Engineer: The target is bacterial translation initiation factor IF-3: MTKKARINESIRVPEVRLIGADGSQVGIVPTEEAISQARESGLDLVEVAPDGKPPVCKIMDYGKYMYELSKKEKRARKRQHVVHLKEIQLKPKINDHDYLIKLKRARQFLERSHKVKVTVQFRGREMAHTEVGQRLLARMKDDLQEVGVLEQGGRMEGRRLVAIFSPKT

The starting minibinder is: MDFDLYWEVIDYVRKNVDTDDEEIKEDEAIIKMRELLRENGYNEKDYSDEEIVFGYLLLQMILQ

Analyst: Every structure and binding effect discussed here is computed rather than measured.

Engineer: The first variant is E23D+E50Y. Binder Glu23, in helix 2, grazes target Arg75 and Arg79. Glu50, in helix 3, rests on target Ala76 and forms a salt bridge with Arg77. What happens?

Analyst: It is predicted to strengthen binding and becomes the baseline. Asp23 forms salt bridges with target Arg75 and Lys78, while Tyr50 lies along Glu73, Ala76, Arg77 and Gln80, hydrogen-bonding to Glu73. Better charge pairing or broader packing could be responsible.

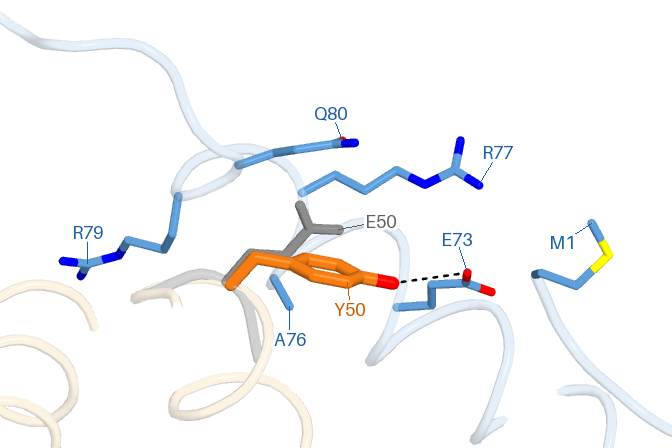
E50Y near target Glu73, Ala76, Arg77 and Gln80, with the old side chain gray, the new one orange and target residues blue. Each close-up shows one of several predicted models, with close polar atoms joined by dashes; a bond that most other predictions lack is treated as absent in the text.

Engineer: And Y50E+F54I+L57A, all in helix 3? Beyond Tyr50's patch, Phe54 covers target Leu69, Lys72, Glu73 and Ala76, and Leu57 meets Lys72 and Arg75.

Analyst: That scores below the baseline. Glu50 loses target Glu73 and Gln80, Ile54 loses Leu69 and Lys72, and Ala57 loses Arg75. Smaller side chains probably leave this target helix poorly covered.

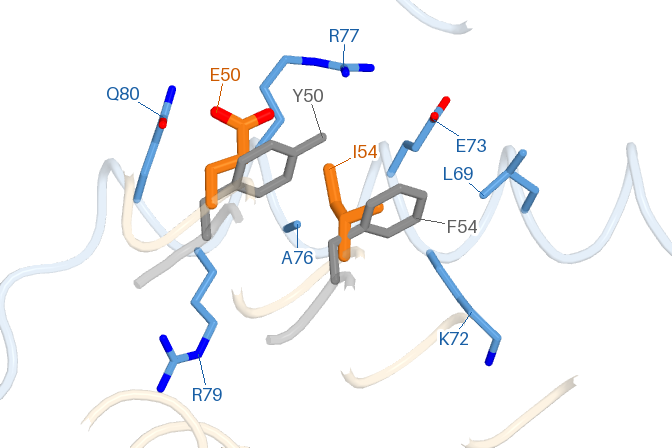
Y50E and F54I beside target Leu69, Lys72, Glu73 and Ala76.

Engineer: What about Y50F+L57Y? Tyr50 hydrogen-bonds to target Glu73, and Leu57 leans on Lys72 and Arg75.

Analyst: The pair is expected to hurt. Phe50 keeps the packing but has no hydroxyl to bond with. Tyr57 adds a hydrogen bond to target Arg75, yet binder Asp4 loses its salt bridge to target Arg17. The added bulk may unsettle the fit.

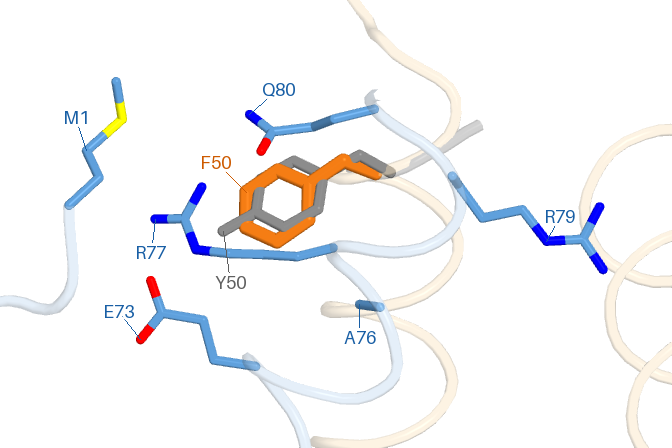
Y50F near target Glu73, Ala76, Arg77 and Gln80.

Engineer: How does I31H+L57V fare? Ile31, in helix 2, has no lasting target contact, while Leu57 reaches target Lys72 and Arg75.

Analyst: It ranks far lower. His31 finds no steady partner, and Val57 keeps only target Lys72. Valine's shorter reach and weaker preference for helices may matter, though histidine could share the blame.

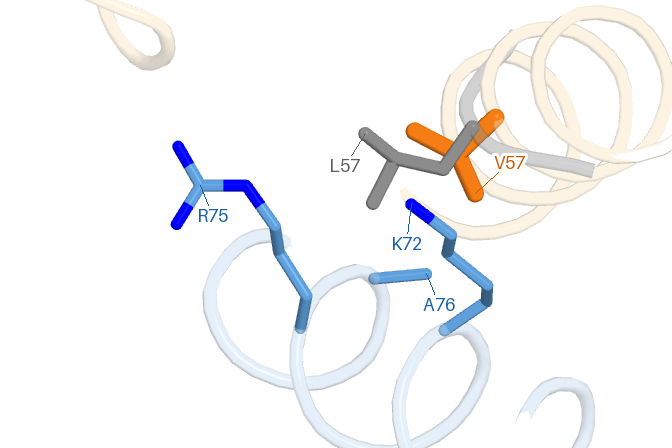
L57V beside target Lys72, Arg75 and Ala76.

Engineer: Take D2I+Y50E+I62F. Asp2, in helix 1, has no regular partner, and Tyr50 lies over target Glu73 and its neighbors. Ile62, late in helix 3, nestles against target Ile19, Val48 and Lys58.

Analyst: This comes out far behind in the prediction, with no reliable placement of the binder. A phenyl ring may be too large for the strand surface that Ile62 fits, but there are no trustworthy contacts to confirm that.

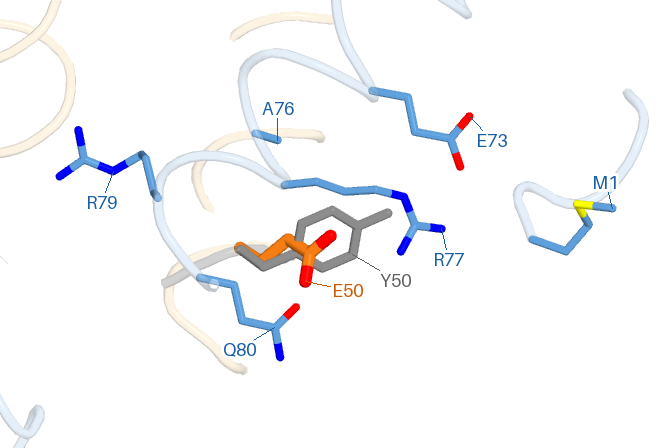
Y50E with target Glu73, Ala76, Arg77 and Gln80.

Engineer: What of F3V+E22Q+E26Q? Phe3, in helix 1, touches target Ala49 and Val56. In helix 2, Glu22 brushes target Arg75, and Glu26 forms salt bridges with Arg75 and Arg79.

Analyst: It is predicted to weaken binding. Val3 retains only target Val56, Gln22 remains peripheral, and Gln26 trades the salt bridges for a hydrogen bond to Arg79. Removing negative charge beside arginines is a plausible cost.

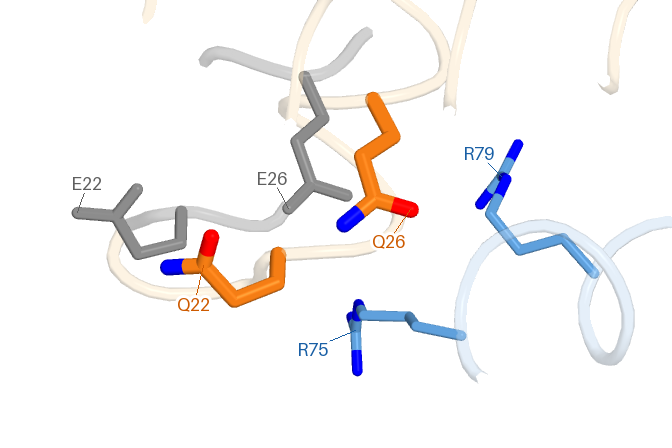
E26Q and E22Q near target Arg75 and Arg79.

Engineer: And D27N+L57M? Asp27, in helix 2, pairs with target Arg79, and Leu57 sits against Lys72 and Arg75.

Analyst: The variant ranks lower. Met57 keeps those contacts and adds target Ala76, but neutral Asn27 only hydrogen-bonds to Arg79. The lost salt bridge may outweigh the extra packing.

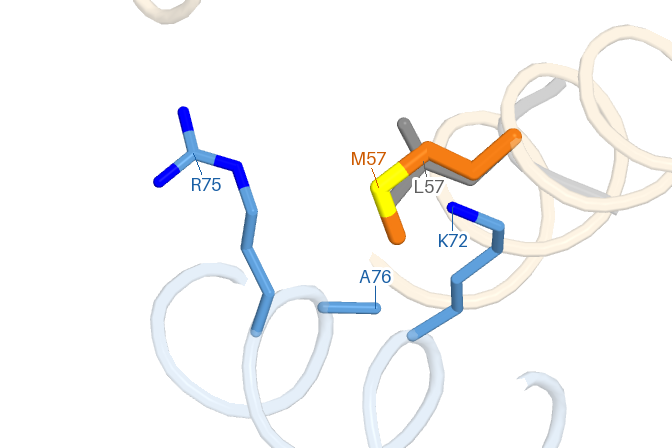
L57M beside target Lys72, Arg75 and Ala76.

Engineer: How about V9A+Y50E? Val9, in helix 1, makes no sustained target contact, and Tyr50 spans target Glu73 to Gln80.

Analyst: It scores about level, so the baseline stays. Ala9 is also uninvolved, while Glu50 gives up target Glu73, keeps the remaining packing and hydrogen-bonds to Gln80. This suggests Tyr50 is dispensable, and that Y50E alone doesn't explain the earlier losses.

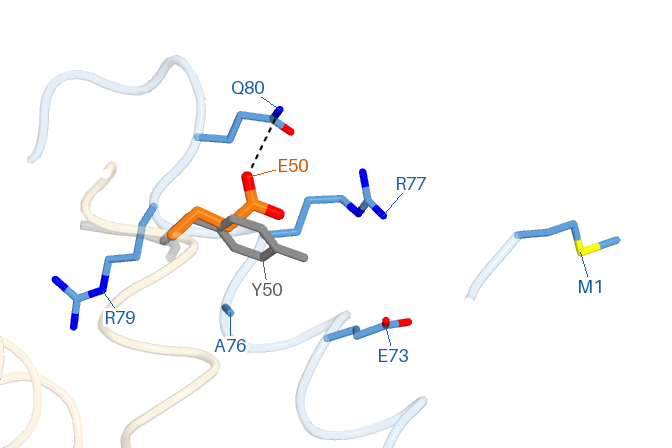
Y50E near target Glu73, Ala76, Arg77 and Gln80.

Engineer: Consider F3W+D23E+F54W. Phe3 contacts target Ala49 and Val56, Asp23 pairs with Arg75 and Lys78, and Phe54 covers Leu69, Lys72, Glu73 and Ala76.

Analyst: It falls behind in the prediction. Trp3 swaps target Val56 for a hydrogen bond to Asp51, and Trp54 finds no new partners. Glu23 loses the salt bridges despite having the same charge, so side-chain length may matter there.

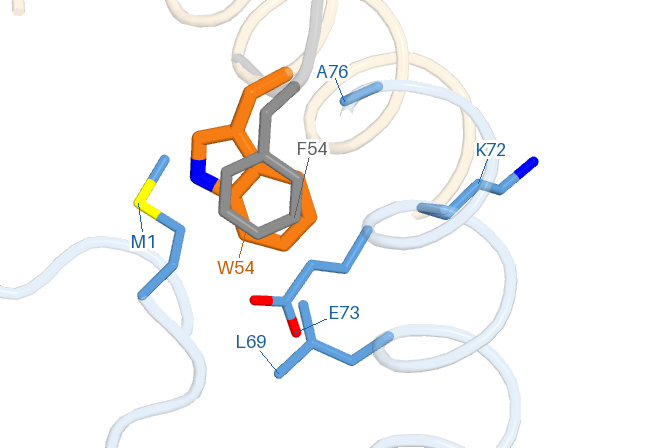
F54W beside target Leu69, Lys72, Glu73 and Ala76.

Engineer: What does D23A+E26I+I30Y do, all in helix 2? Asp23 and Glu26 together pair with target Arg75, Lys78 and Arg79, and Ile30 rests against Arg79.

Analyst: Predicted binding is essentially unchanged, and the baseline holds. Those salt bridges vanish, but Ile26 lies against target Arg75 and Arg79, and Tyr30 reaches Val83, His84 and His114. The new packing may offset the lost charges.

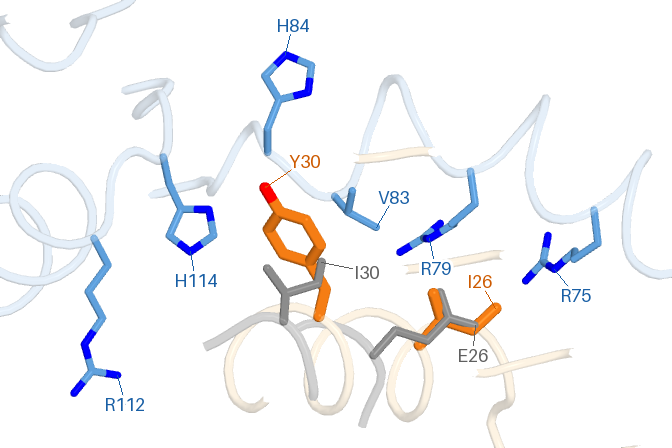
E26I and I30Y among target Arg75, Arg79, Val83, His84 and His114.

Engineer: And M1D+W7L+F54L? Met1, at the binder's tip, skims target Asp51. Trp7, in helix 1, lies on target Gln25, and Phe54 stretches from Leu69 to Ala76.

Analyst: This scores above the baseline and replaces it. Asp1 grazes target Lys53, Leu7 hardly meets Gln25, and Leu54 keeps just Lys72 and Glu73. Elsewhere, binder Phe3, Asp27 and Glu28 gain contact with target Arg17, Phe109 and Arg105, respectively, though Tyr50 loses Glu73. Slimmer side chains may let the binder settle differently, but no single substitution can be credited.

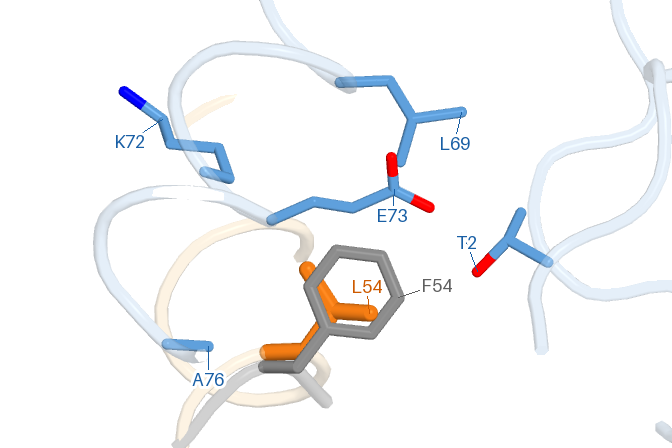
F54L beside target Leu69, Lys72, Glu73 and Ala76.

Engineer: What about E26H+L63D? Glu26 pairs with target Arg75 and Arg79, and Leu63, at the end of helix 3, touches Ile19 and Gln25.

Analyst: It is expected to hurt badly, and no dependable binding position emerges. Histidine removes a favorable charge, while aspartate would put a charge against the target's nonpolar Ile19. Either could contribute.

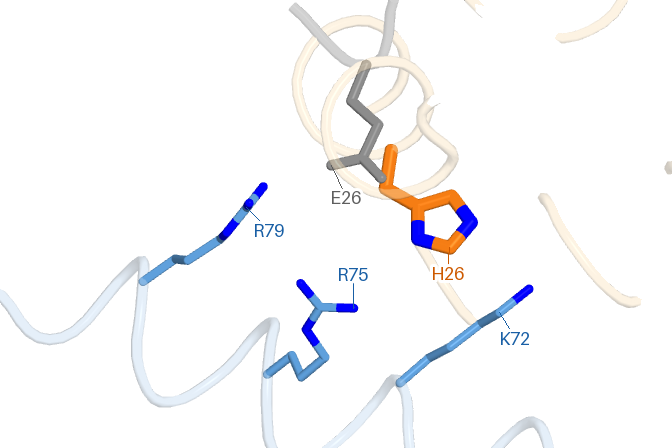
E26H with target Lys72, Arg75 and Arg79.

Engineer: How does E28Y+I30Y+L63Y compare? Glu28, in helix 2, forms a salt bridge with target Arg105, Ile30 meets Arg79, and Leu63 touches Ile19 and Gln25.

Analyst: It ranks lower, and the binder shifts. Tyr28 has no stable partner, Tyr30 moves to target Val83, and Tyr63 keeps leucine's contacts. Losing the link to target Arg105 may loosen that edge, where binder Asp27 also leaves target Phe109.

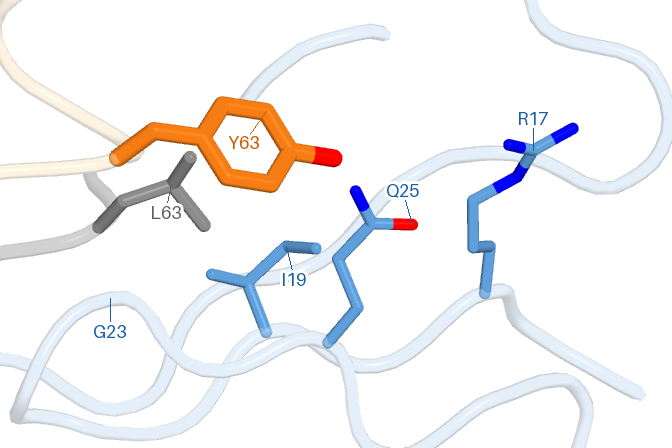
L63Y near target Arg17, Ile19, Gly23 and Gln25.

Engineer: Take F3I+L7R+E35D. Phe3 now covers target Arg17, Ile19 and Val56, and Leu7 brushes Gln25. Glu35, in helix 2, lightly touches target Lys104 and Gln108.

Analyst: The prediction puts it far behind. Ile3, Arg7 and Asp35 make only glancing contacts, and binder Asp4 and Asp49 lose salt bridges to target Arg17 and Arg112, respectively. The ring probably helps seat helix 1, and a new positive charge near target Arg17 may also be unwelcome.

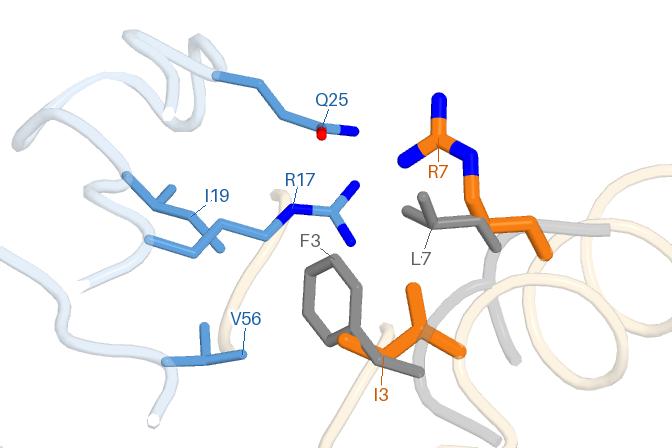
F3I and L7R near target Arg17, Ile19, Gln25 and Val56.

Engineer: And Y50K+L57S+L63S? Tyr50 rests on target Ala76 and Arg77, Leu57 on Lys72 and Arg75, and Leu63 on Ile19 and Gln25.

Analyst: It scores far below the baseline, and the binder's position is uncertain. The serines likely strip nonpolar packing from helix 3, while lysine would face an already positive surface.

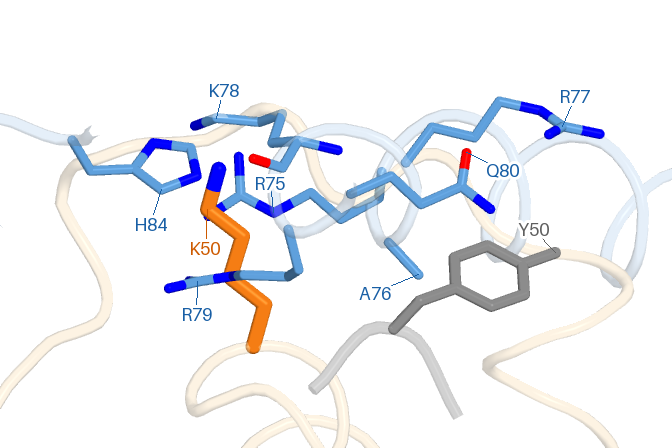
Y50K, laid onto the baseline's pose, near target Arg75, Ala76, Arg77 and Gln80.

Engineer: What of M33L+Y50E+G55R? Met33 in helix 2 and Gly55 in helix 3 lack steady target contacts, while Tyr50 touches target Ala76 and Arg77.

Analyst: It is predicted to weaken binding sharply. Leu33 and Arg55 stay off the interface, and Glu50 hydrogen-bonds to target Gln80. Binder Met61 loses target Tyr65, and binder Gln64 loses its backbone bond to target Gly23. The substituted residues' contacts don't explain the drop, though arginine in place of glycine might disturb the binder's own fold.

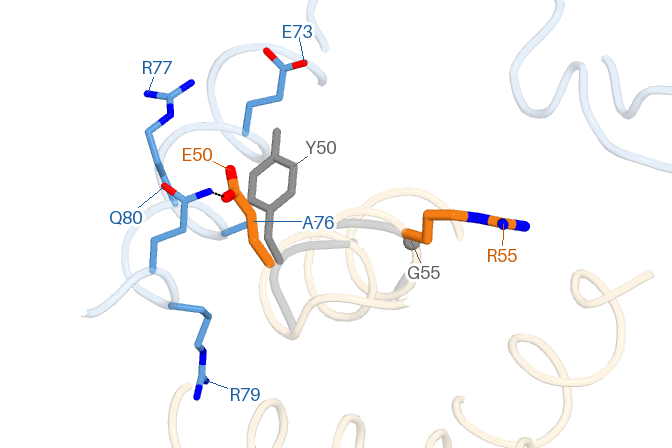
Y50E and G55R with target Glu73, Ala76, Arg77 and Gln80.

Engineer: Which design is best overall?

Analyst: The one carrying M1D+W7L+E23D+E50Y+F54L, which ranks far higher than the start and has a confidently predicted interface: DDFDLYLEVIDYVRKNVDTDDEDIKEDEAIIKMRELLRENGYNEKDYSDYEIVLGYLLLQMILQ

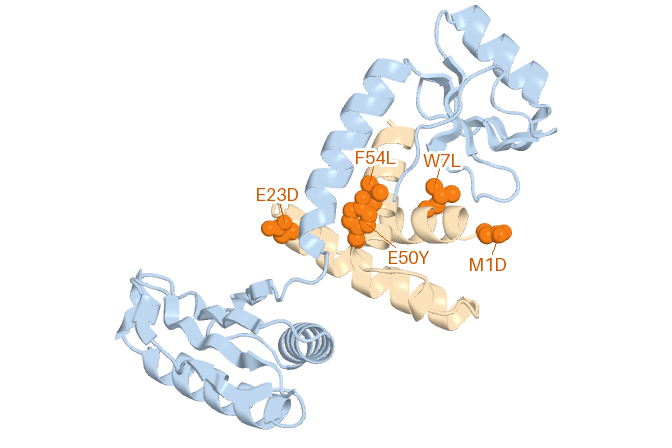
The final complex, with the target pale blue, the binder pale orange and side chains that differ from the start as orange spheres.

Engineer: So what does this target want from a binder?

Analyst: The predictions favor a nonpolar face on helix 3. Binder Val53, Leu54, Leu57, Leu58 and Met61 line the target helix from Tyr65 to Arg79, and Ile62 and Leu63 cover the region around target Ile19. Position 50 accepts tyrosine or glutamate. Helix 1 appears to suit Phe3 against target Arg17, Ile19 and Val56, with Asp4 pairing with Arg17.

They also favor acids facing the target's positive side chains: binder Asp23, Glu26 and Asp27 toward Arg75, Arg79 and Lys86, Glu28 toward Arg105, and Asp49 toward Arg112. Added packing may stand in for the charges at 23 and 26.

The changes to avoid are neutralizing those acids without compensation, adding positive charge, replacing Phe3, Leu57 or Ile62, and putting small polar residues at 63. Each was tested alongside other substitutions, so these position-by-position preferences remain inferences.